User: How can a small helical binder hold a surface that mixes exposed acids with greasy and aromatic patches? The target is a ferredoxin:thioredoxin reductase from the Asgard group.

Target sequence: MKEKTAEDVSKYVKQVADKRGWILHPNDDGTLDMLVDGLKDYYNRVGYFNCPCRDSYEDMKFDRDIMCPCDYAQPDIDEFGRCYCALFLDPDFDFKVEIEMIPERRPEEKW

Starting 70-residue minibinder: QRREEEYYRIYKFLLWRVKTVLHERGIKFTRKETRDLTKKVAEKFLDRGLTEPEDFRNREILEAFIDEAL

Structure prediction before any mutation:
């Protein structure tokens, strides 16, 4: 089995963002690197890109909705300008606006 | 209120890192045990003013706080 590197994951998330019309979180404070590391660690441990900010069941059958890009990313970006972990942003996201953490959109029974 | 929000933010970024360390050490925790451990670790980061992503990426600090919390 060949493990993915941070570079592999960075290319993947860039491709997702480009395809969906989103931008990636700027890496000026290290947030993007940390999220990429989280996706890499999940993939190399459980075989899929679990959302780094959500708890995994470590069974793809139960986690299909939070495999990156998660089912909730587009609605969250539409409503708040960012996805839950902030990896993906609306291209017009205004970083000067103080935006607190967004609510969890995943149904409570799956937490 | 600001402390509560920072605590939750720190917790969210730490959960996967704690899981990674436990996996590397061969420690098998339930979801509840992992979350409880992560809460303790997040408190240690917050109490020491270590609230930025670069702080959370520091493996020496992370592992030290995990060892203290275990």
């Amino acid at each position: 089995m060949k493990e993915k590197t941070a570079e592999d994951v960075s290319k993947y998330v860039k491709q997702v963002a480009d395809k969906r019309g989103w931008i990636l979180h700027p890496n000026d404070d290290g947030t993007l690197d940390m999220l990429v590391d989280g996706l890499k660690d999940y993939y190399n441990r459980v075989g899929y890109f679990n959302c780094p900010c959500r708890d995994s069941y470590e069974d793809m059958k139960f986690d299909r909705d939070i495999m990156c890009p998660c089912d909730y990313a587009q609605p969250d970006i539409d409503e708040f300008g960012r996805c839950y972990c902030a990896l993906f942003l609306d291209p017009d996201f205004d970083f000067k606006v103080e935006i607190e953490m967004i609510p969890e959109r995943r149904p409570e029974e799956k937490w | 209120q600001r402390r509560e929000e920072e605590y939750y933010r720190i917790y969210k970024f730490l959960l996967w890192r704690v899981k990674t360390v436990l996996h590397e050490r061969g420690i098998k925790f339930t979801r509840k045990e992992t979350r409880d451990l992560t809460k303790k670790v997040a408190e240690k980061f917050l109490d020491r003013g270590l609230t930025e992503p670069e702080d959370f990426r520091n493996r020496e600090i992370l592992e030290a706080f995990i060892d203290e919390a275990l």

Model: It must cover the nonpolar patches and give buried polar groups partners to replace the water they lose. The structures and binding effects here are plausible, but they are computed, not measured.

User: Would the binder mutation K12R hurt its grip on the target?

Model: No, predicted binding holds steady. In helix 1, lysine rests against target C53, Y84 and M101. Arginine trades that packing for a hydrogen bond to the Y84 backbone, perhaps an even exchange. The starting design remains the current lead.

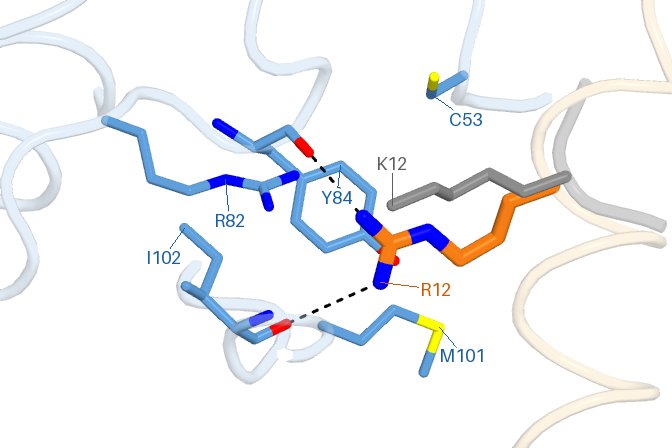
K12R near target C53, Y84 and M101, with the old side chain gray, the new one orange and target residues blue. Throughout, dashed lines are the polar contacts of just the one model drawn; the text follows the consensus of the predictions, so the two can differ.

User: Tell me plainly whether F13K/L15D/R57H helps or harms.

Model: It harms predicted binding, leaving no reliable pose, and is dropped. Binder F13 covers target M34, L35 and C53, L15 touches target D55, and R57 pairs with target D33 and D37. Charge on a greasy patch and acid beside acid are both suspects, but this step cannot separate them.

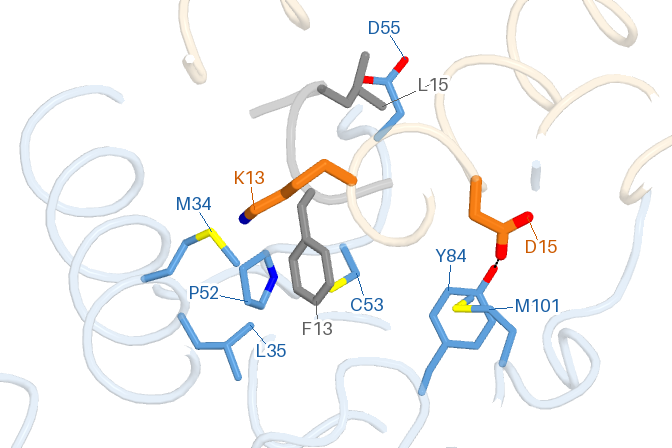
F13K and L15D with target M34, L35, C53 and D55.

User: Is the interaction likely to be reinforced by R57N alone?

Model: No, it is likely left as is, so the lead stays. This helix 3 arginine forms salt bridges with target D33 and D37 and touches M34, while asparagine makes no lasting contact. Those ion pairs may barely repay the cost of shedding water.

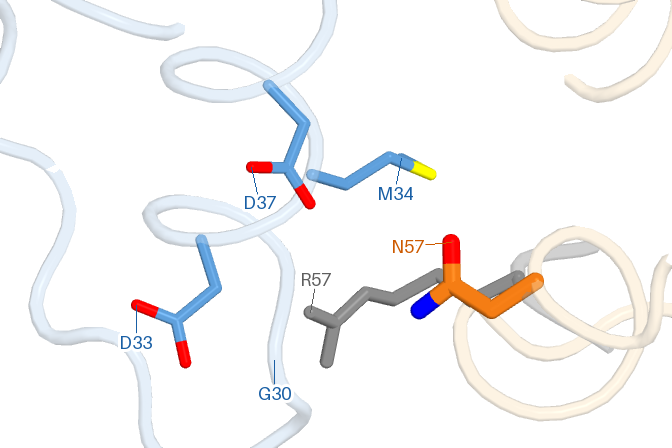
R57N near target D33, M34 and D37.

User: Does R31I make the binder stickier?

Model: No, it is predicted to be less sticky, with no dependable pose, and is set aside. From helix 2, arginine pairs with target D55, lies against Y57 and hydrogen-bonds to the S56 and W111 backbones. Isoleucine can supply none of those polar bonds.

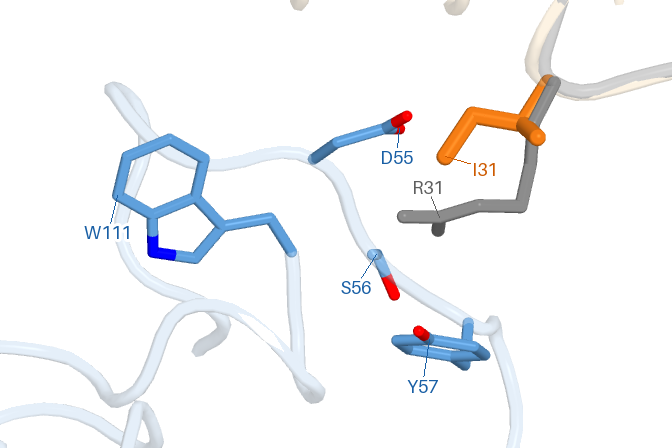
R31I laid onto the earlier pose, with target D55, S56, Y57 and W111.

User: Would E5R/P53A/R57N hurt the grip?

Model: No, it is predicted to improve it, and becomes the current lead. In helix 1, E5 only grazes target M101, whereas arginine packs there and forms a salt bridge with target E98. In helix 3, alanine keeps proline's contact with target M34 and exchanges D29 and T31 for G30. N57 again makes no lasting contact. R57N alone is neutral, which points toward the other mutations without singling out either.

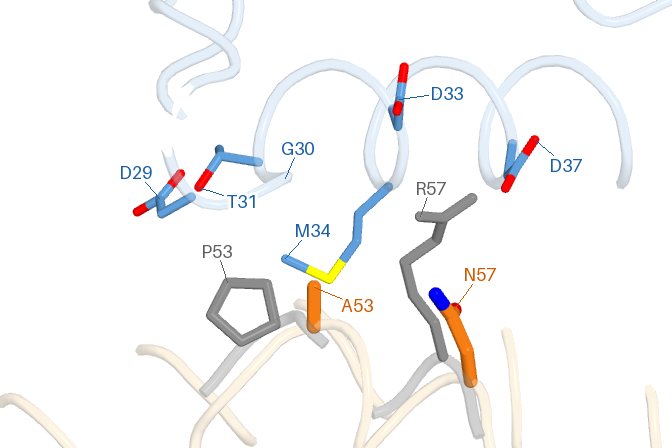
P53A and R57N near target D29, G30, M34 and D37.

User: Does R17F help or harm?

Model: It harms predicted binding badly, leaving no trustworthy pose, so R17 stays. This helix 1 arginine only brushes target M34, and that contact does not explain the loss.

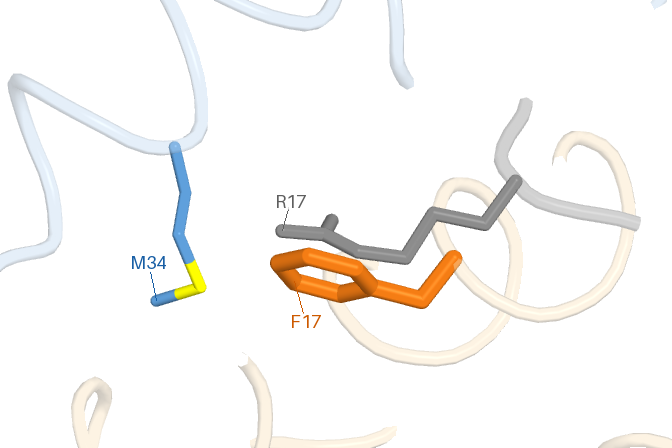
R17F beside target M34.

User: Is K12R likely to reinforce the interaction in this lead?

Model: No, it likely undermines it severely, with no reliable pose, and is discarded. Here lysine both packs against target C53 and Y84 and hydrogen-bonds to the Y84 backbone. With that bond already made, the bulkier arginine may have nothing to offer in exchange.

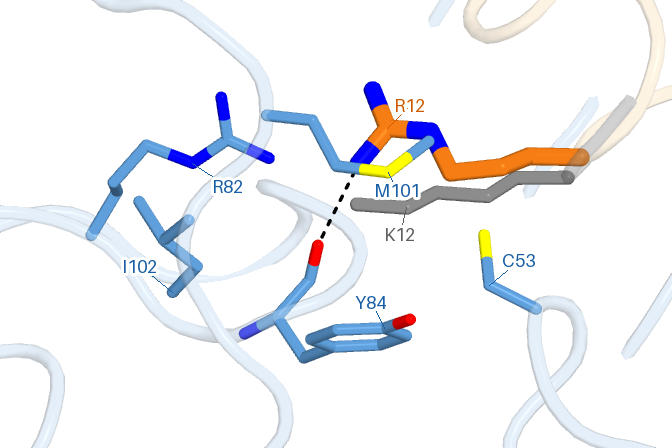
K12R with target C53, R82, Y84 and I102.

User: Does F13M make it stickier?

Model: Yes, stickier in the prediction, and it joins the lead. Both side chains reach from helix 1 to target M34 and L35, so the contacts alone do not explain the gain. Flexible methionine may fit this nonpolar patch better than a rigid ring.

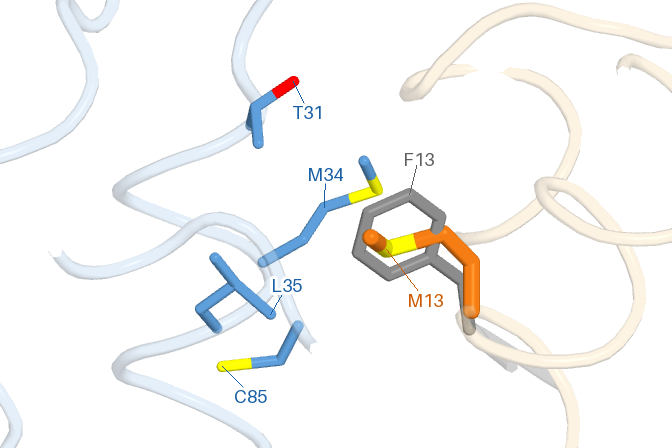
F13M beside target M34 and L35.

User: Would E4Q/Y8F/L15N hurt the grip?

Model: Yes, predicted binding weakens sharply and no convincing pose emerges, so the lead stands. In helix 1, E4 and Y8 touch target M101, Y8 also hydrogen-bonds to target Y84 and the I102 backbone, and L15 lies against target R54 and D55. Losing tyrosine's hydroxyl or leucine's nonpolar surface could matter, but the blame cannot be assigned.

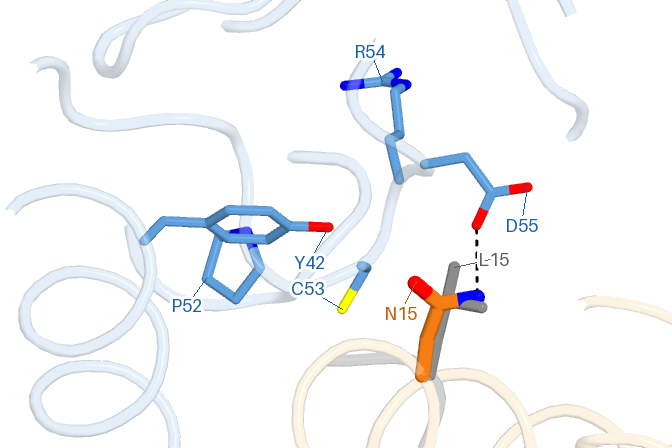
L15N near target C53, R54 and D55.

User: Plainly, does K19R help or harm?

Model: It harms predicted binding and is not kept. This helix 1 lysine touches target Y42 and pairs with D55 and E58, but sits near the target's positive R45. Arginine keeps that repulsion and, despite a new bond to the target S56 backbone, loses the D55 salt bridge. Binder R31 loses its bridge to D55 too, which may be the larger cost.

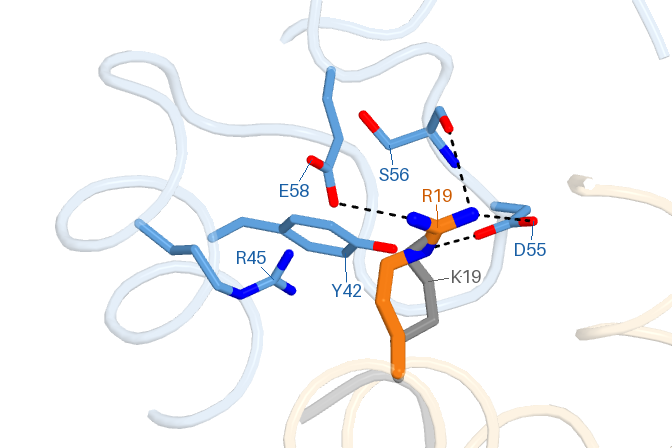
K19R among target Y42, R45, D55, S56 and E58.

User: Is the interaction likely to be reinforced by K12H/M13L/W16Y?

Model: No, likely badly undermined, with no credible pose, and all are dropped. Binder W16 spreads from helix 1 across target D37, G38, D41, Y42 and P52, where tyrosine offers a smaller ring. Histidine may fall short of the target Y84 backbone, and leucine may fit M34 and L35 differently. Any of these could be responsible.

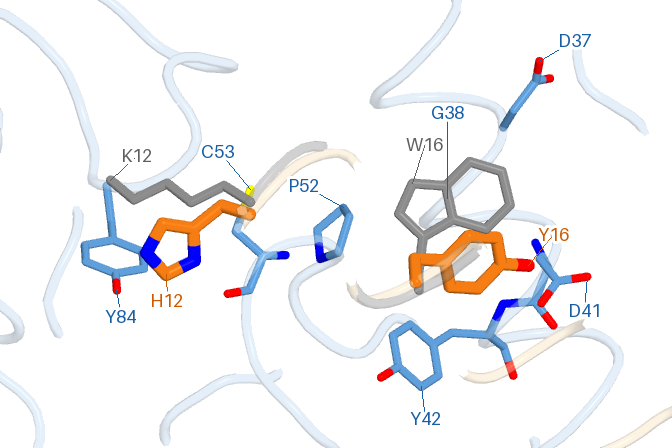
W16Y and K12H laid onto the earlier pose, with target G38, Y42, P52, C53 and Y84.

User: Does R31A make it stickier?

Model: No, it is predicted to be far less sticky and has no settled pose, so R31 stays. Alanine removes a like charge near target R106, but cannot pair with D55, cover Y57 or bond to the nearby target backbone. Those interactions apparently outweigh the repulsion.

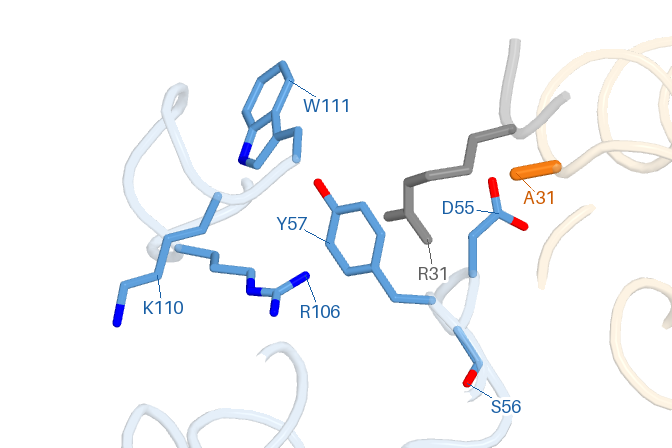
R31A with target D55, Y57, R106 and W111.

User: Would R31W hurt the grip?

Model: Yes, it is expected to weaken binding greatly, again without a reliable pose, and is rejected. Tryptophan has bulk to offer target Y57 but no charge for D55. Together with isoleucine and alanine, it suggests that this site needs arginine's charge and hydrogen bonding.

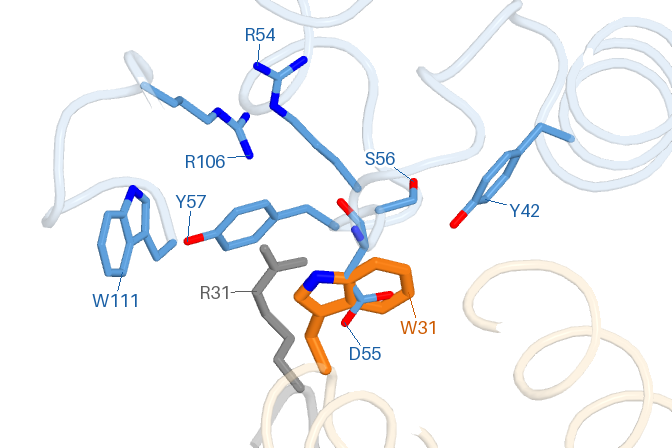
R31W laid onto the earlier pose, with target D55, Y57 and W111.

User: Tell me whether K19S helps or harms.

Model: It helps predicted binding and enters the lead. Serine gives up lysine's contacts with target Y42, D55 and E58, but hydrogen-bonds to target R45 instead of repelling it. Binder R31 keeps its D55 salt bridge and trades its bond to the S56 backbone for one to Y57. A small neutral group seems to suit this spot better than either long cation.

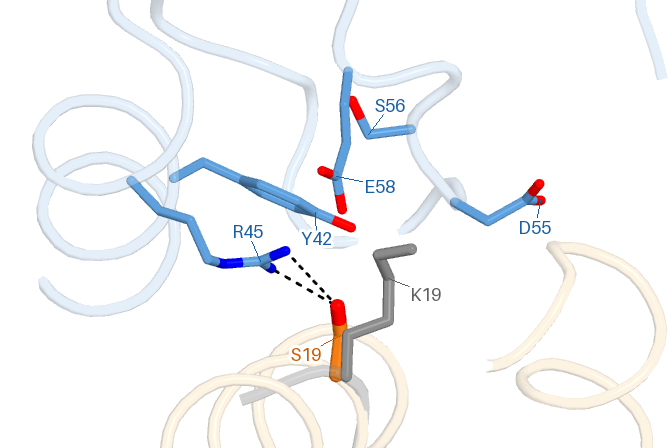
K19S near target Y42, R45, D55 and E58.

User: With serine in place, is K12R likely to reinforce the interaction?

Model: No, it likely undermines it heavily, so lysine stays. Arginine still packs against target C53 and Y84, but its backbone hydrogen bond goes to I102 instead of Y84. That suggests the particular partner matters.

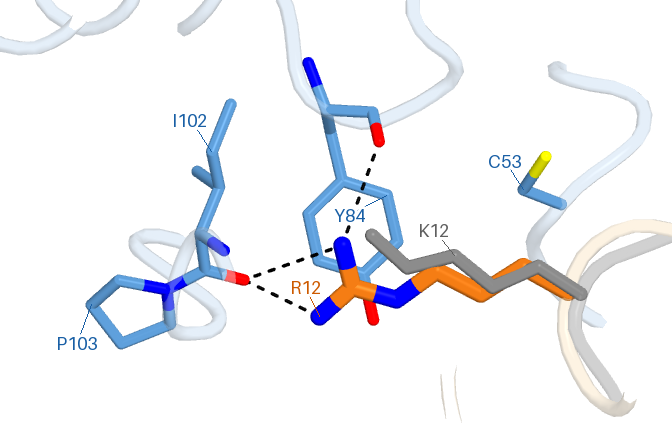
K12R with target C53, Y84 and I102.

User: Does L15I make it stickier?

Model: Yes, the prediction is stickier, and it is carried forward. Isoleucine keeps leucine's contacts with target R54 and D55 and adds C53. Branching closer to the backbone probably fits it more snugly against this target loop.

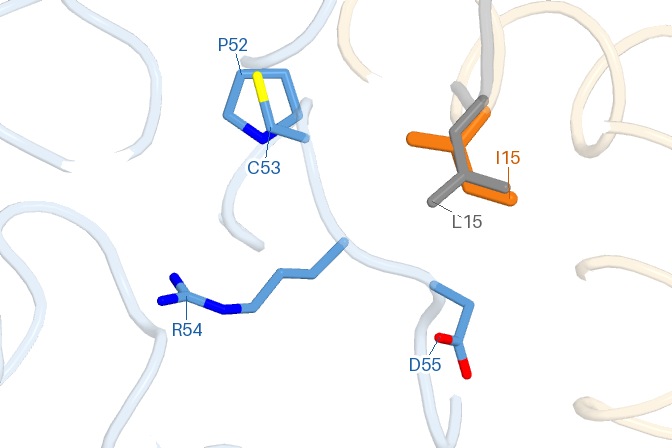
L15I against target C53, R54 and D55.

User: Would K12T hurt the grip?

Model: Yes, modelled binding weakens greatly, and the lead is unchanged. Threonine touches target C53 and M101 but loses Y84, both the packing and the backbone bond, presumably because it is too short. Binder R5 also loses its salt bridge to target E98, and M13 its contact with target L35.

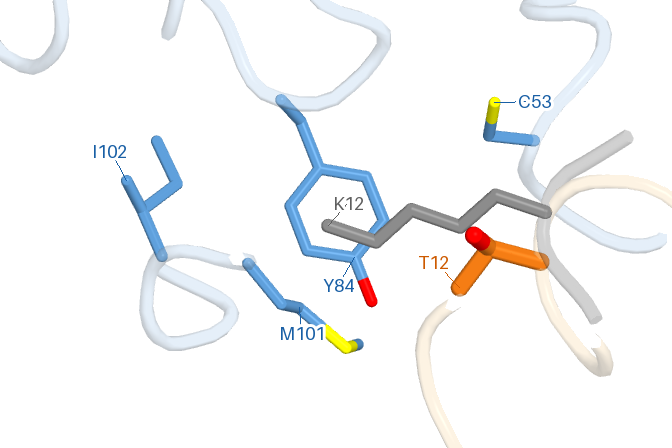
K12T near target C53, Y84 and M101.

User: Does R17F help or harm this lead?

Model: It harms predicted binding severely and is left out. Phenylalanine packs against target M34, which arginine only skims, but binder R31 loses its hydrogen bond to target Y57 and binder R35 its packing on target D55. Other backbone bonds form, so the interface may be shifting, though the size of the loss remains unexplained.

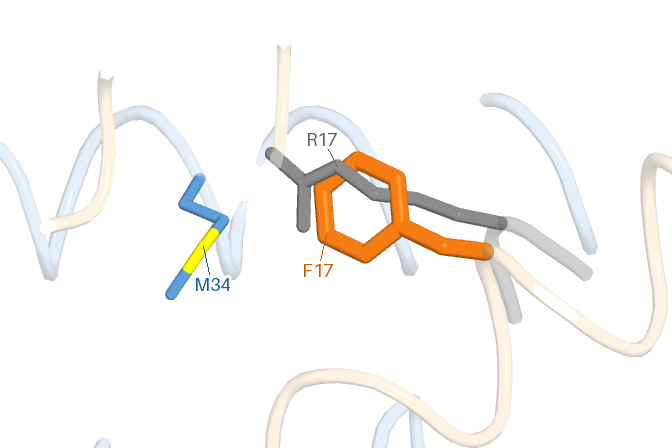
R17F beside target M34.

User: Is the interaction likely to be reinforced by R9F?

Model: No, it is likely left as is, and R9 stays. This helix 1 arginine has no lasting target contact, and phenylalanine only grazes target T31, probably burying too little surface to matter.

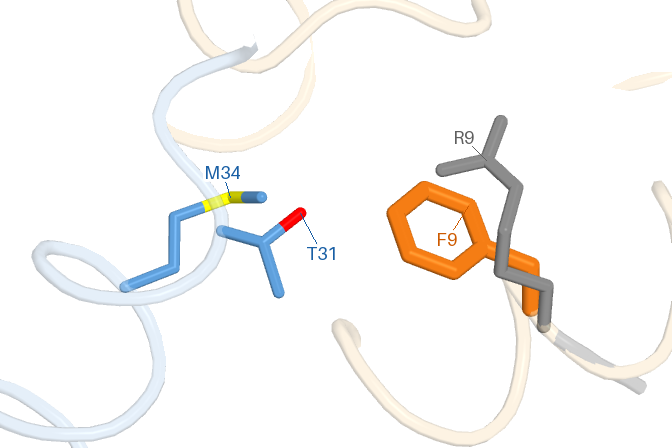
R9F near target T31 and M34.

User: Which design comes out best, and what does this target want?

Model: The best carries E5R/F13M/L15I/K19S/P53A/R57N. It is predicted to bind far better than the start, with a confidently modelled interface.

Final sequence: QRREREYYRIYKMLIWRVSTVLHERGIKFTRKETRDLTKKVAEKFLDRGLTEAEDFNNREILEAFIDEAL

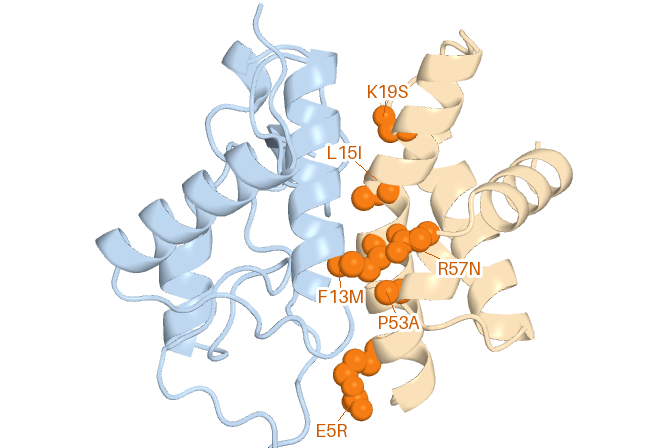
The final complex, with the target pale blue, the binder pale orange and side chains that differ from the start as orange spheres.

The predictions favor an interface carried by binder helix 1 and anchored by helix 2. They want lysine at 12 to reach the target Y84 backbone, and arginine at 31 to engage target D55 and Y57. Flexible methionine suits 13, against target M34 and L35, and isoleucine suits 15, against target C53 to D55. At 19, small, neutral serine is favored beside target R45.

Binder W16 covers the patch around target G38 and Y42, R5 pairs with target E98, R35 pairs with target D55, and Y8 rests on target M101, though none is tested alone. Binder A53 and F56 add contact with target M34, while positions 9 and 57 tolerate the changes tried.

The predictions argue against nonpolar replacements at 31, arginine or threonine at 12 once lysine bonds to target Y84, a long cation at 19, and phenylalanine at 17.